The site posed a problem of mixed chemistry: a binder had to cover a long, largely helical strip of hydrophobic side chains while accommodating the arginines and carboxylates among them. The target was an HD domain-containing protein from Bacteroidota, and the starting design was a 75-residue minibinder that faced it mainly with helices 2 and 3.

Target sequence: MLERIQKFREYLDYVERHYLNVQKAWLEIKLQCNGKGFRFLDDDFVYHSIAAGVKAHDLSKLSAQEFTQYRQWFFPSEGEEKDKAAFDSAWEHHKANNDHHWQTWTKKYENHPYADAFVVEMVVDWMAMGYEFGDTPRQYYENNKDKIDLPQWAIDLMYDIFDCVCPVESN

Starting binder: MDEVLRRFEEAFERLLEKLVEADSPLEIFRAMKEFFKELAEIVEESGPPPSESKEVSEVFDRKQEKMQRLLEELL

Backbone model:
Amino acid sequence: MLERIQKFREYLDYVERHYLNVQKAWLEIKLQCNGKGFRFLDDDFVYHSIAAGVKAHDLSKLSAQEFTQYRQWFFPSEGEEKDKAAFDSAWEHHKANNDHHWQTWTKKYENHPYADAFVVEMVVDWMAMGYEFGDTPRQYYENNKDKIDLPQWAIDLMYDIFDCVCPVESN
Amino acid sequence: MDEVLRRFEEAFERLLEKLVEADSPLEIFRAMKEFFKELAEIVEESGPPPSESKEVSEVFDRKQEKMQRLLEELL
């Protein structure tokens, strides 16, 4: 029991750290993209949609459907057998409740008039992961683009954002 | 055993009060981190037999699930 309780503490530390990195990434995007004509900074509905999603980012990880299932998978105690079925169920719940995942928003909201909010939140999440792992959102996308299925307008917007937050050096 | 269960119950009640009053996700994370810290202290202070019993584990699992359902309603 004690070790399992300590693994819950480690998992909470990880969830909190990622949450704080998401807040940092949102501030960085706003700073680097300011004054460049992006709708997500100029349209109040798009802006506040993103801000609300950032404020609530990944909080479903604390739900009864995700918390224990993710903890046992990523932070197992010694001798604890990982339960893949529990993890897979948590992942399906997570995707259904977190629209910033491209697997979700591209199916549910591609034609939504404010769908650029999901592109921005997706990039914010990749920036936050990059603070932990040392890569850029551009590097993450380019290393995984064979697996990531995005409409062309989202790709174009995403690269416009990358040019602000992780520009490629000119030769 | 009854002392471990009483201390767990008290810790759960403090957690629930903090969660209802929380105004931000960071307050939620803080409340939950304090909760698991308190539980770790109870287990360490009580020793293995009472704190590792099947009954105590089952109470912990039920209360954790209740906490998570409350969070789902608040979020």

Every interface here was generated by a model, and every effect on binding was predicted from those structures rather than measured. A script made each candidate by applying one or more swaps to the incumbent, the best binder so far.

## Candidate 1

F36Y/F60D/E72T was predicted to bind far more weakly than the start, and no reliable pose emerged. Binder F36 had lain against target I5, F8, R9, L12 and F67, binder F60 against target R4 and F8, and binder E72 against target S63. Bringing a hydroxyl and a carboxylate into largely nonpolar surroundings was probably costly.

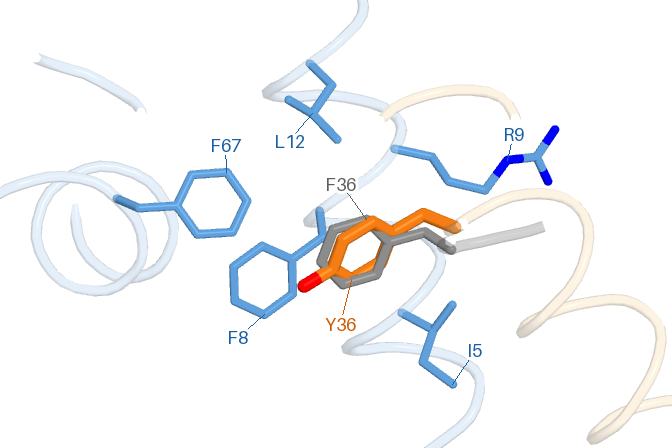
F36Y is shown with the old side chain in gray, the new one in orange, and target I5, F8, R9, L12 and F67 in blue. Only one of the repeated predictions is pictured each time, with dashes for its possible hydrogen bonds; some don't hold up in repeat predictions, and the text doesn't count them.

## Candidate 2

With L26M/F36L, predicted binding improved, and this became the incumbent. On helix 2, the flexible methionine kept leucine's contacts with target Y19 and L20 and also reached E16. Binder L36 held target I5, F8 and R9 but gave up L12 and F67, while binder M32 and M67 gained target F8. The smaller residue may have let its neighbours repack, though neither swap was tested alone.

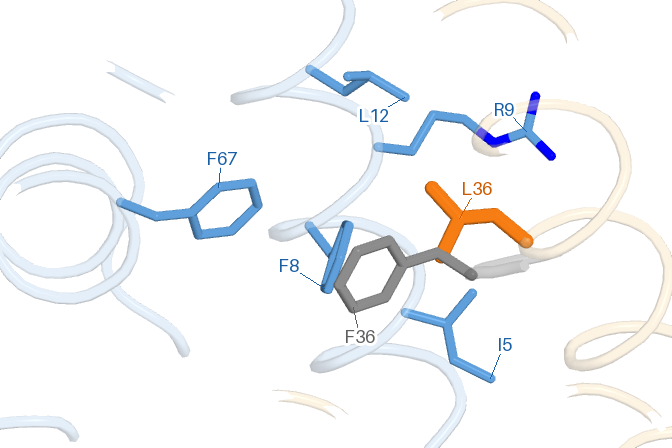
F36L is shown against target I5, F8, R9, L12 and F67.

## Candidate 3

F8Y/L36V/L39M made the modelled interface deteriorate sharply. The shorter valine lost target I5, which binder residue 39 still touched as methionine, and the tyrosine on helix 1 only grazed target M1. Thinner hydrophobic packing may have contributed, but these small changes hardly explained so large a drop.

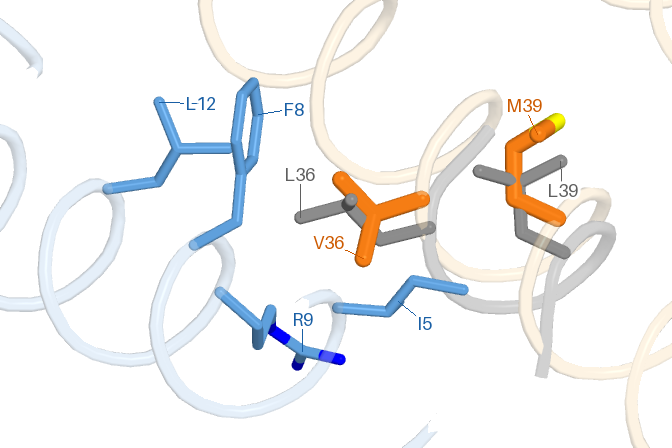
L36V and L39M appear beside target I5, F8, R9 and L12.

## Candidate 4

L36F/L75F was expected to reduce affinity. The restored phenylalanine regained target F67, and the one at the binder's C terminus touched target L62 as well as L59. Binder M32 and M67, however, lost target F8 again, consistent with leucine at position 36 allowing better packing around it.

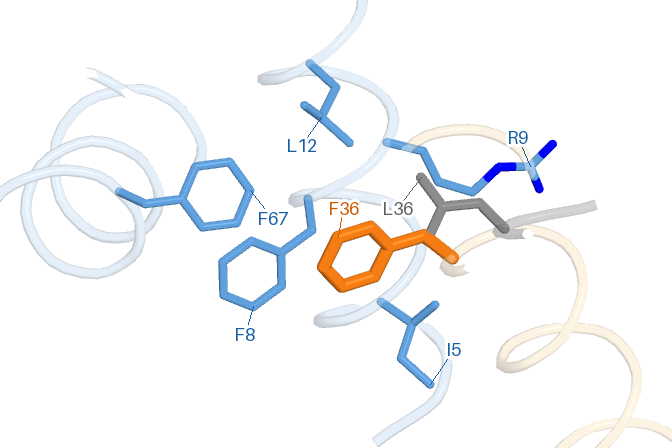
L36F is drawn with target I5, F8, R9, L12 and F67.

## Candidate 5

After F29M/V43N/E44S, predicted binding was greatly reduced, and the binder could not be placed with confidence. Binder F29 had spanned target L12, V15, E16, Y19, L59 and L62, while binder V43 and E44 together had covered target M1 and L2. The swaps plausibly weakened nonpolar packing toward both ends of helix 2.

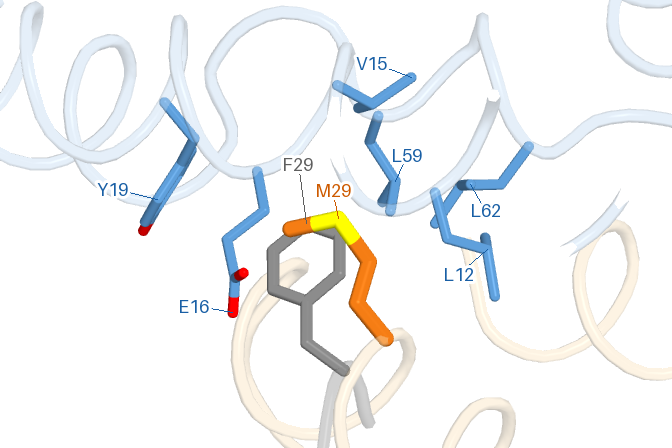
F29M is shown among target L12, V15, E16, Y19, L59 and L62.

## Candidate 6

E44K/Q68R was predicted to impair binding severely and left the pose uncertain. Binder E44 had rested on target L2, and binder Q68 on target S63, A64 and F67. Both swaps added positive charge, but neither original residue had made a salt bridge, so the contacts offered no clear cause.

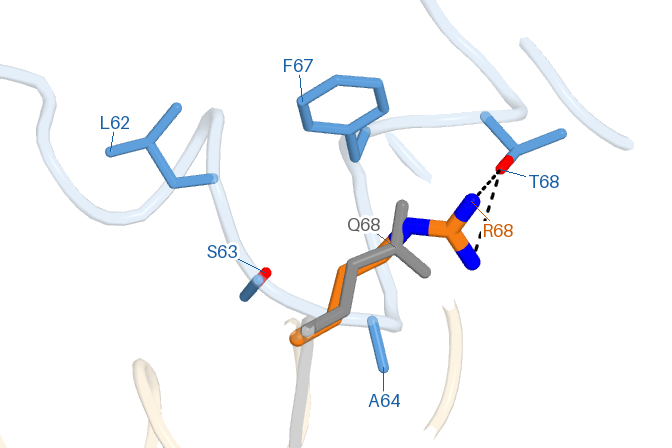
Q68R appears with target L62, S63, A64, F67 and T68.

## Candidate 7

The single swap L71V was predicted to bind more tightly and was carried forward. This helix 3 position touched target L62 both before and after. Elsewhere, binder M32, K37 and V43 gained target L62, R9 and I5 respectively, while other contacts lapsed, including that of binder L36 with target I5. The smaller side chain may have let the helices settle differently.

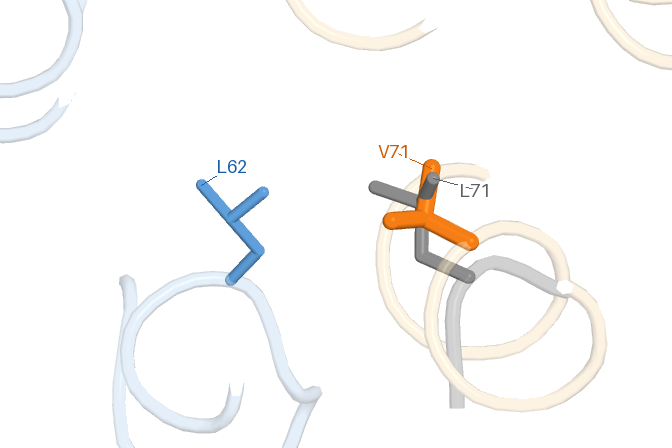
L71V is shown next to target L62.

## Candidate 8

For F29Q/K37W/Q64I, the modelled interface deteriorated greatly. Binder Q29 formed a hydrogen bond to the backbone of target E16, but of the ring's broad packing only target L62 remained. Binder W37 kept target R9, and binder I64 lost target F67 and the hydrogen bond to T68. The new polar bond was probably poor compensation for the lost hydrophobic cover.

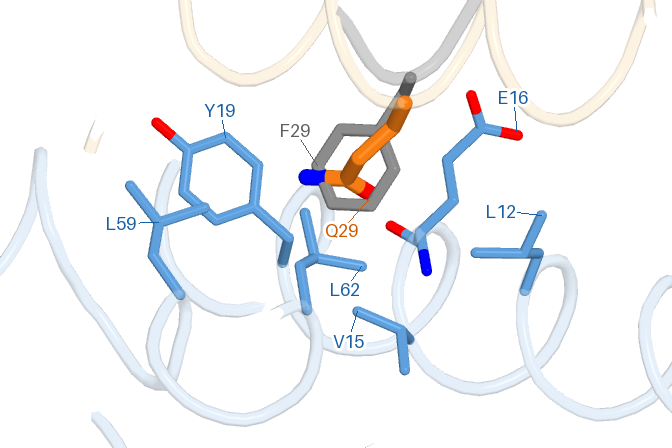
F29Q is drawn among target L12, V15, E16, Y19, L59 and L62.

## Candidate 9

L36D/F60I was expected to reduce affinity steeply, and it yielded no dependable pose. Aspartate replaced a leucine lying on target F8 and R9, where burying a charge may have cost more than the arginine could repay. Isoleucine also removed the ring that had covered target M1, R4, I5 and F8.

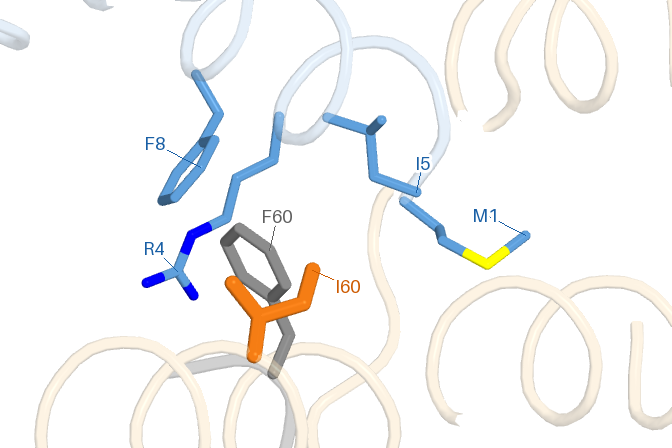
F60I appears against target M1, R4, I5 and F8.

## Candidate 10

Q64V left predicted binding essentially unchanged, so the incumbent stayed. On helix 3, valine preserved the packing against target F8 and F67 but could not form glutamine's hydrogen bond to target T68. Either that bond was worth little, or a new contact between binder M32 and target F67 offset its loss.

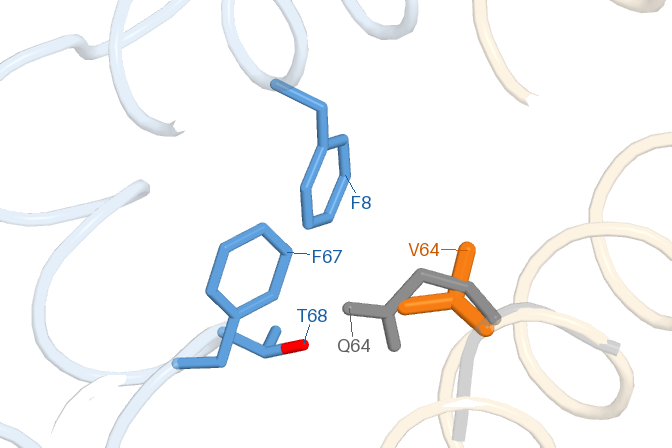
Q64V is shown with target F8, F67 and T68.

## Candidate 11

The candidate carrying V43S/Q68H/E72P was predicted to bind much more weakly. Serine kept target L2 but lost M1 and I5, while histidine gained a hydrogen bond to the backbone of target L62. Proline still touched target S63, but it lacks a backbone amide hydrogen and may have destabilized helix 3.

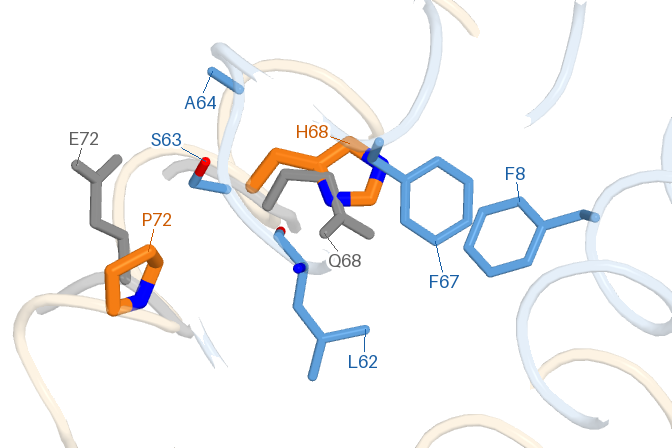
Q68H and E72P are drawn with target F8, L62, S63, A64 and F67.

## Candidate 12

K18Q/K33R/E65Q was predicted to improve binding, and all three swaps entered the incumbent. Arginine kept lysine's salt bridge to target E16 but not its packing on target L12 and E16, and neither glutamine made a lasting contact. Binder M32 gained target F67, and binder E52 hydrogen-bonded to the backbone of target M1. Arginine's guanidinium group pairs well with a carboxylate, but the source of the gain remained unresolved.

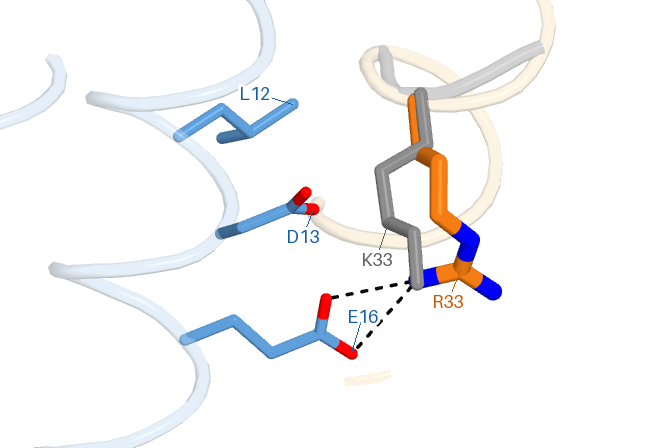
K33R is shown near target L12, D13 and E16.

## Candidate 13

F29R alone greatly reduced predicted binding, leaving no trustworthy pose. The ring had sat among target L12, V15, Y19, L59 and L62, with E16 alongside. Even with that carboxylate available as a partner, arginine apparently could not replace a broad hydrophobic face.

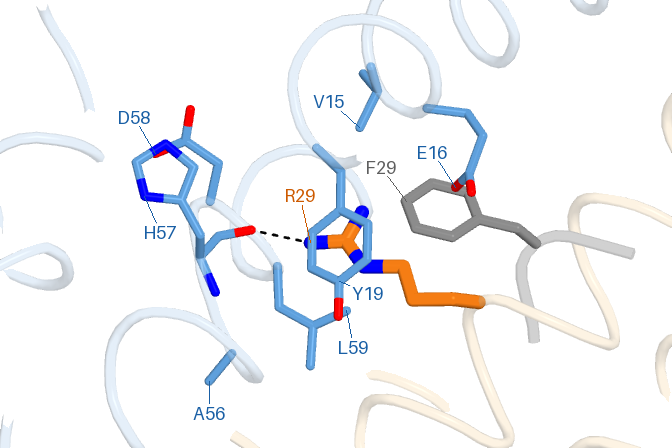
F29R appears with target V15, E16, Y19, A56, H57, D58 and L59.

## Candidate 14

With I28F/S51N, the modelled interface became far worse. Binder F28 pressed on target L62, which isoleucine had only brushed, while neighbouring binder F29 lost target L12 and L62. Loop position 51 stayed at the fringe of target M1. The added ring may have crowded binder F29 out of its seat.

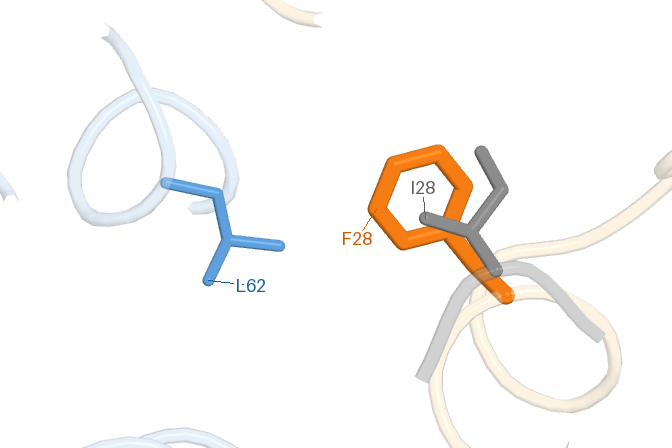
I28F is drawn beside target L62.

## Candidate 15

V56E/D61R/E72W, all on helix 3, was predicted to impair binding heavily, and no convincing pose was found. Glutamate put a charge where valine had met target M1, and arginine replaced the salt-bridge partner of target R4 with a like charge. Tryptophan removed the carboxylate bonded to target Q65. Any of these could have contributed.

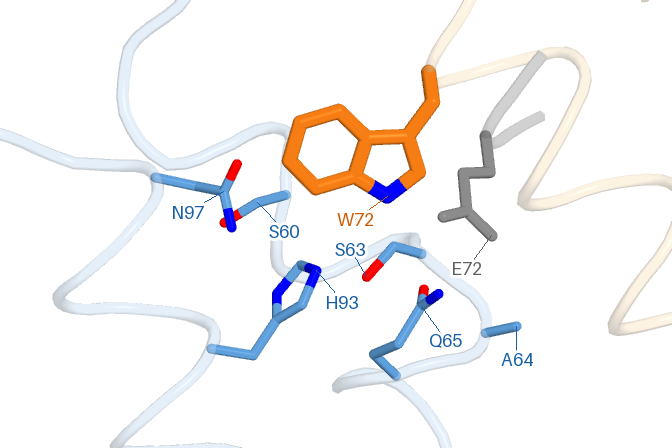
E72W is shown with target S60, S63, A64, Q65, H93 and N97.

## Candidate 16

On its own, F60D was expected to lower affinity drastically. Phenylalanine had covered target M1, R4, I5 and F8, whereas aspartate held no stable contact, and the pose shifted. Binder S57 and D61 lost their polar bonds to target R4, as did binder E52 to target M1, suggesting that the ring had held those partners in register.

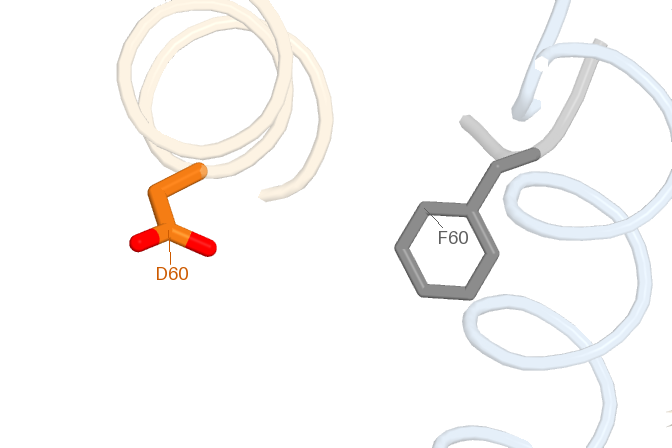
F60D is shown with the old binder laid onto the new pose and no target residue near enough to draw.

## Candidate 17

L39Y/A40M was predicted to bind far more weakly, with no well-defined pose. On helix 2, binder L39 had rested on target I5, and binder A40 had only skimmed target L2, I5, Q6 and R9. There may have been too little room for larger side chains.

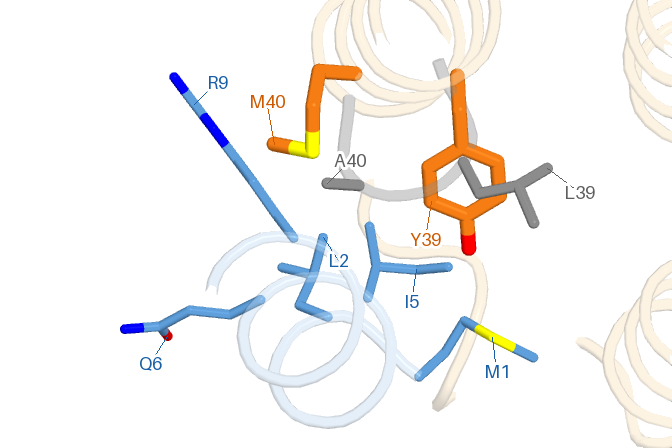
L39Y and A40M appear with target M1, L2, I5, Q6 and R9.

## The final design and what the target wanted

Candidate 12 was the best overall. It carried K18Q/L26M/K33R/F36L/E65Q/L71V and was predicted to bind far more tightly than the start, with a confidently modelled interface.

Final binder: MDEVLRRFEEAFERLLEQLVEADSPMEIFRAMREFLKELAEIVEESGPPPSESKEVSEVFDRKQQKMQRLVEELL

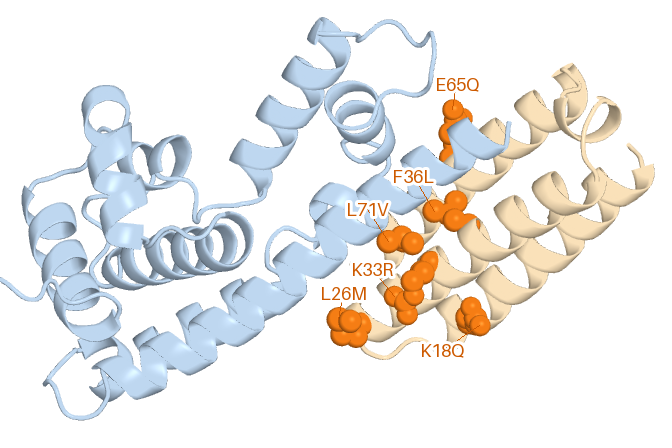
The final complex is shown with the target in pale blue, the binder in pale orange, and side chains that differ from the start as orange spheres.

The predictions favored two aromatic anchors on the binder: F29 in the patch around target Y19, L59 and L62, and F60 over target M1, R4, I5 and F8. Around them, the preferred designs used moderate nonpolar side chains at binder M26, M32, L36, L39, V43 and V71, although only the benefit of V71 was isolated. Complementary charges completed the interface, with binder R33 facing target E16 and binder D61 facing target R4. Binder position 64 accepted either glutamine or valine.

Most clearly, the predictions disfavored putting a charge in place of either anchor. Evidence from combined swaps also argued against polar residues at binder positions 36 and 43, extra bulk at 28, 39 and 40, charge reversal at 44 and 61, and proline in helix 3. Overall, they favored preserving the anchors' hydrophobic packing over gaining a contact or hydrogen bond at its expense.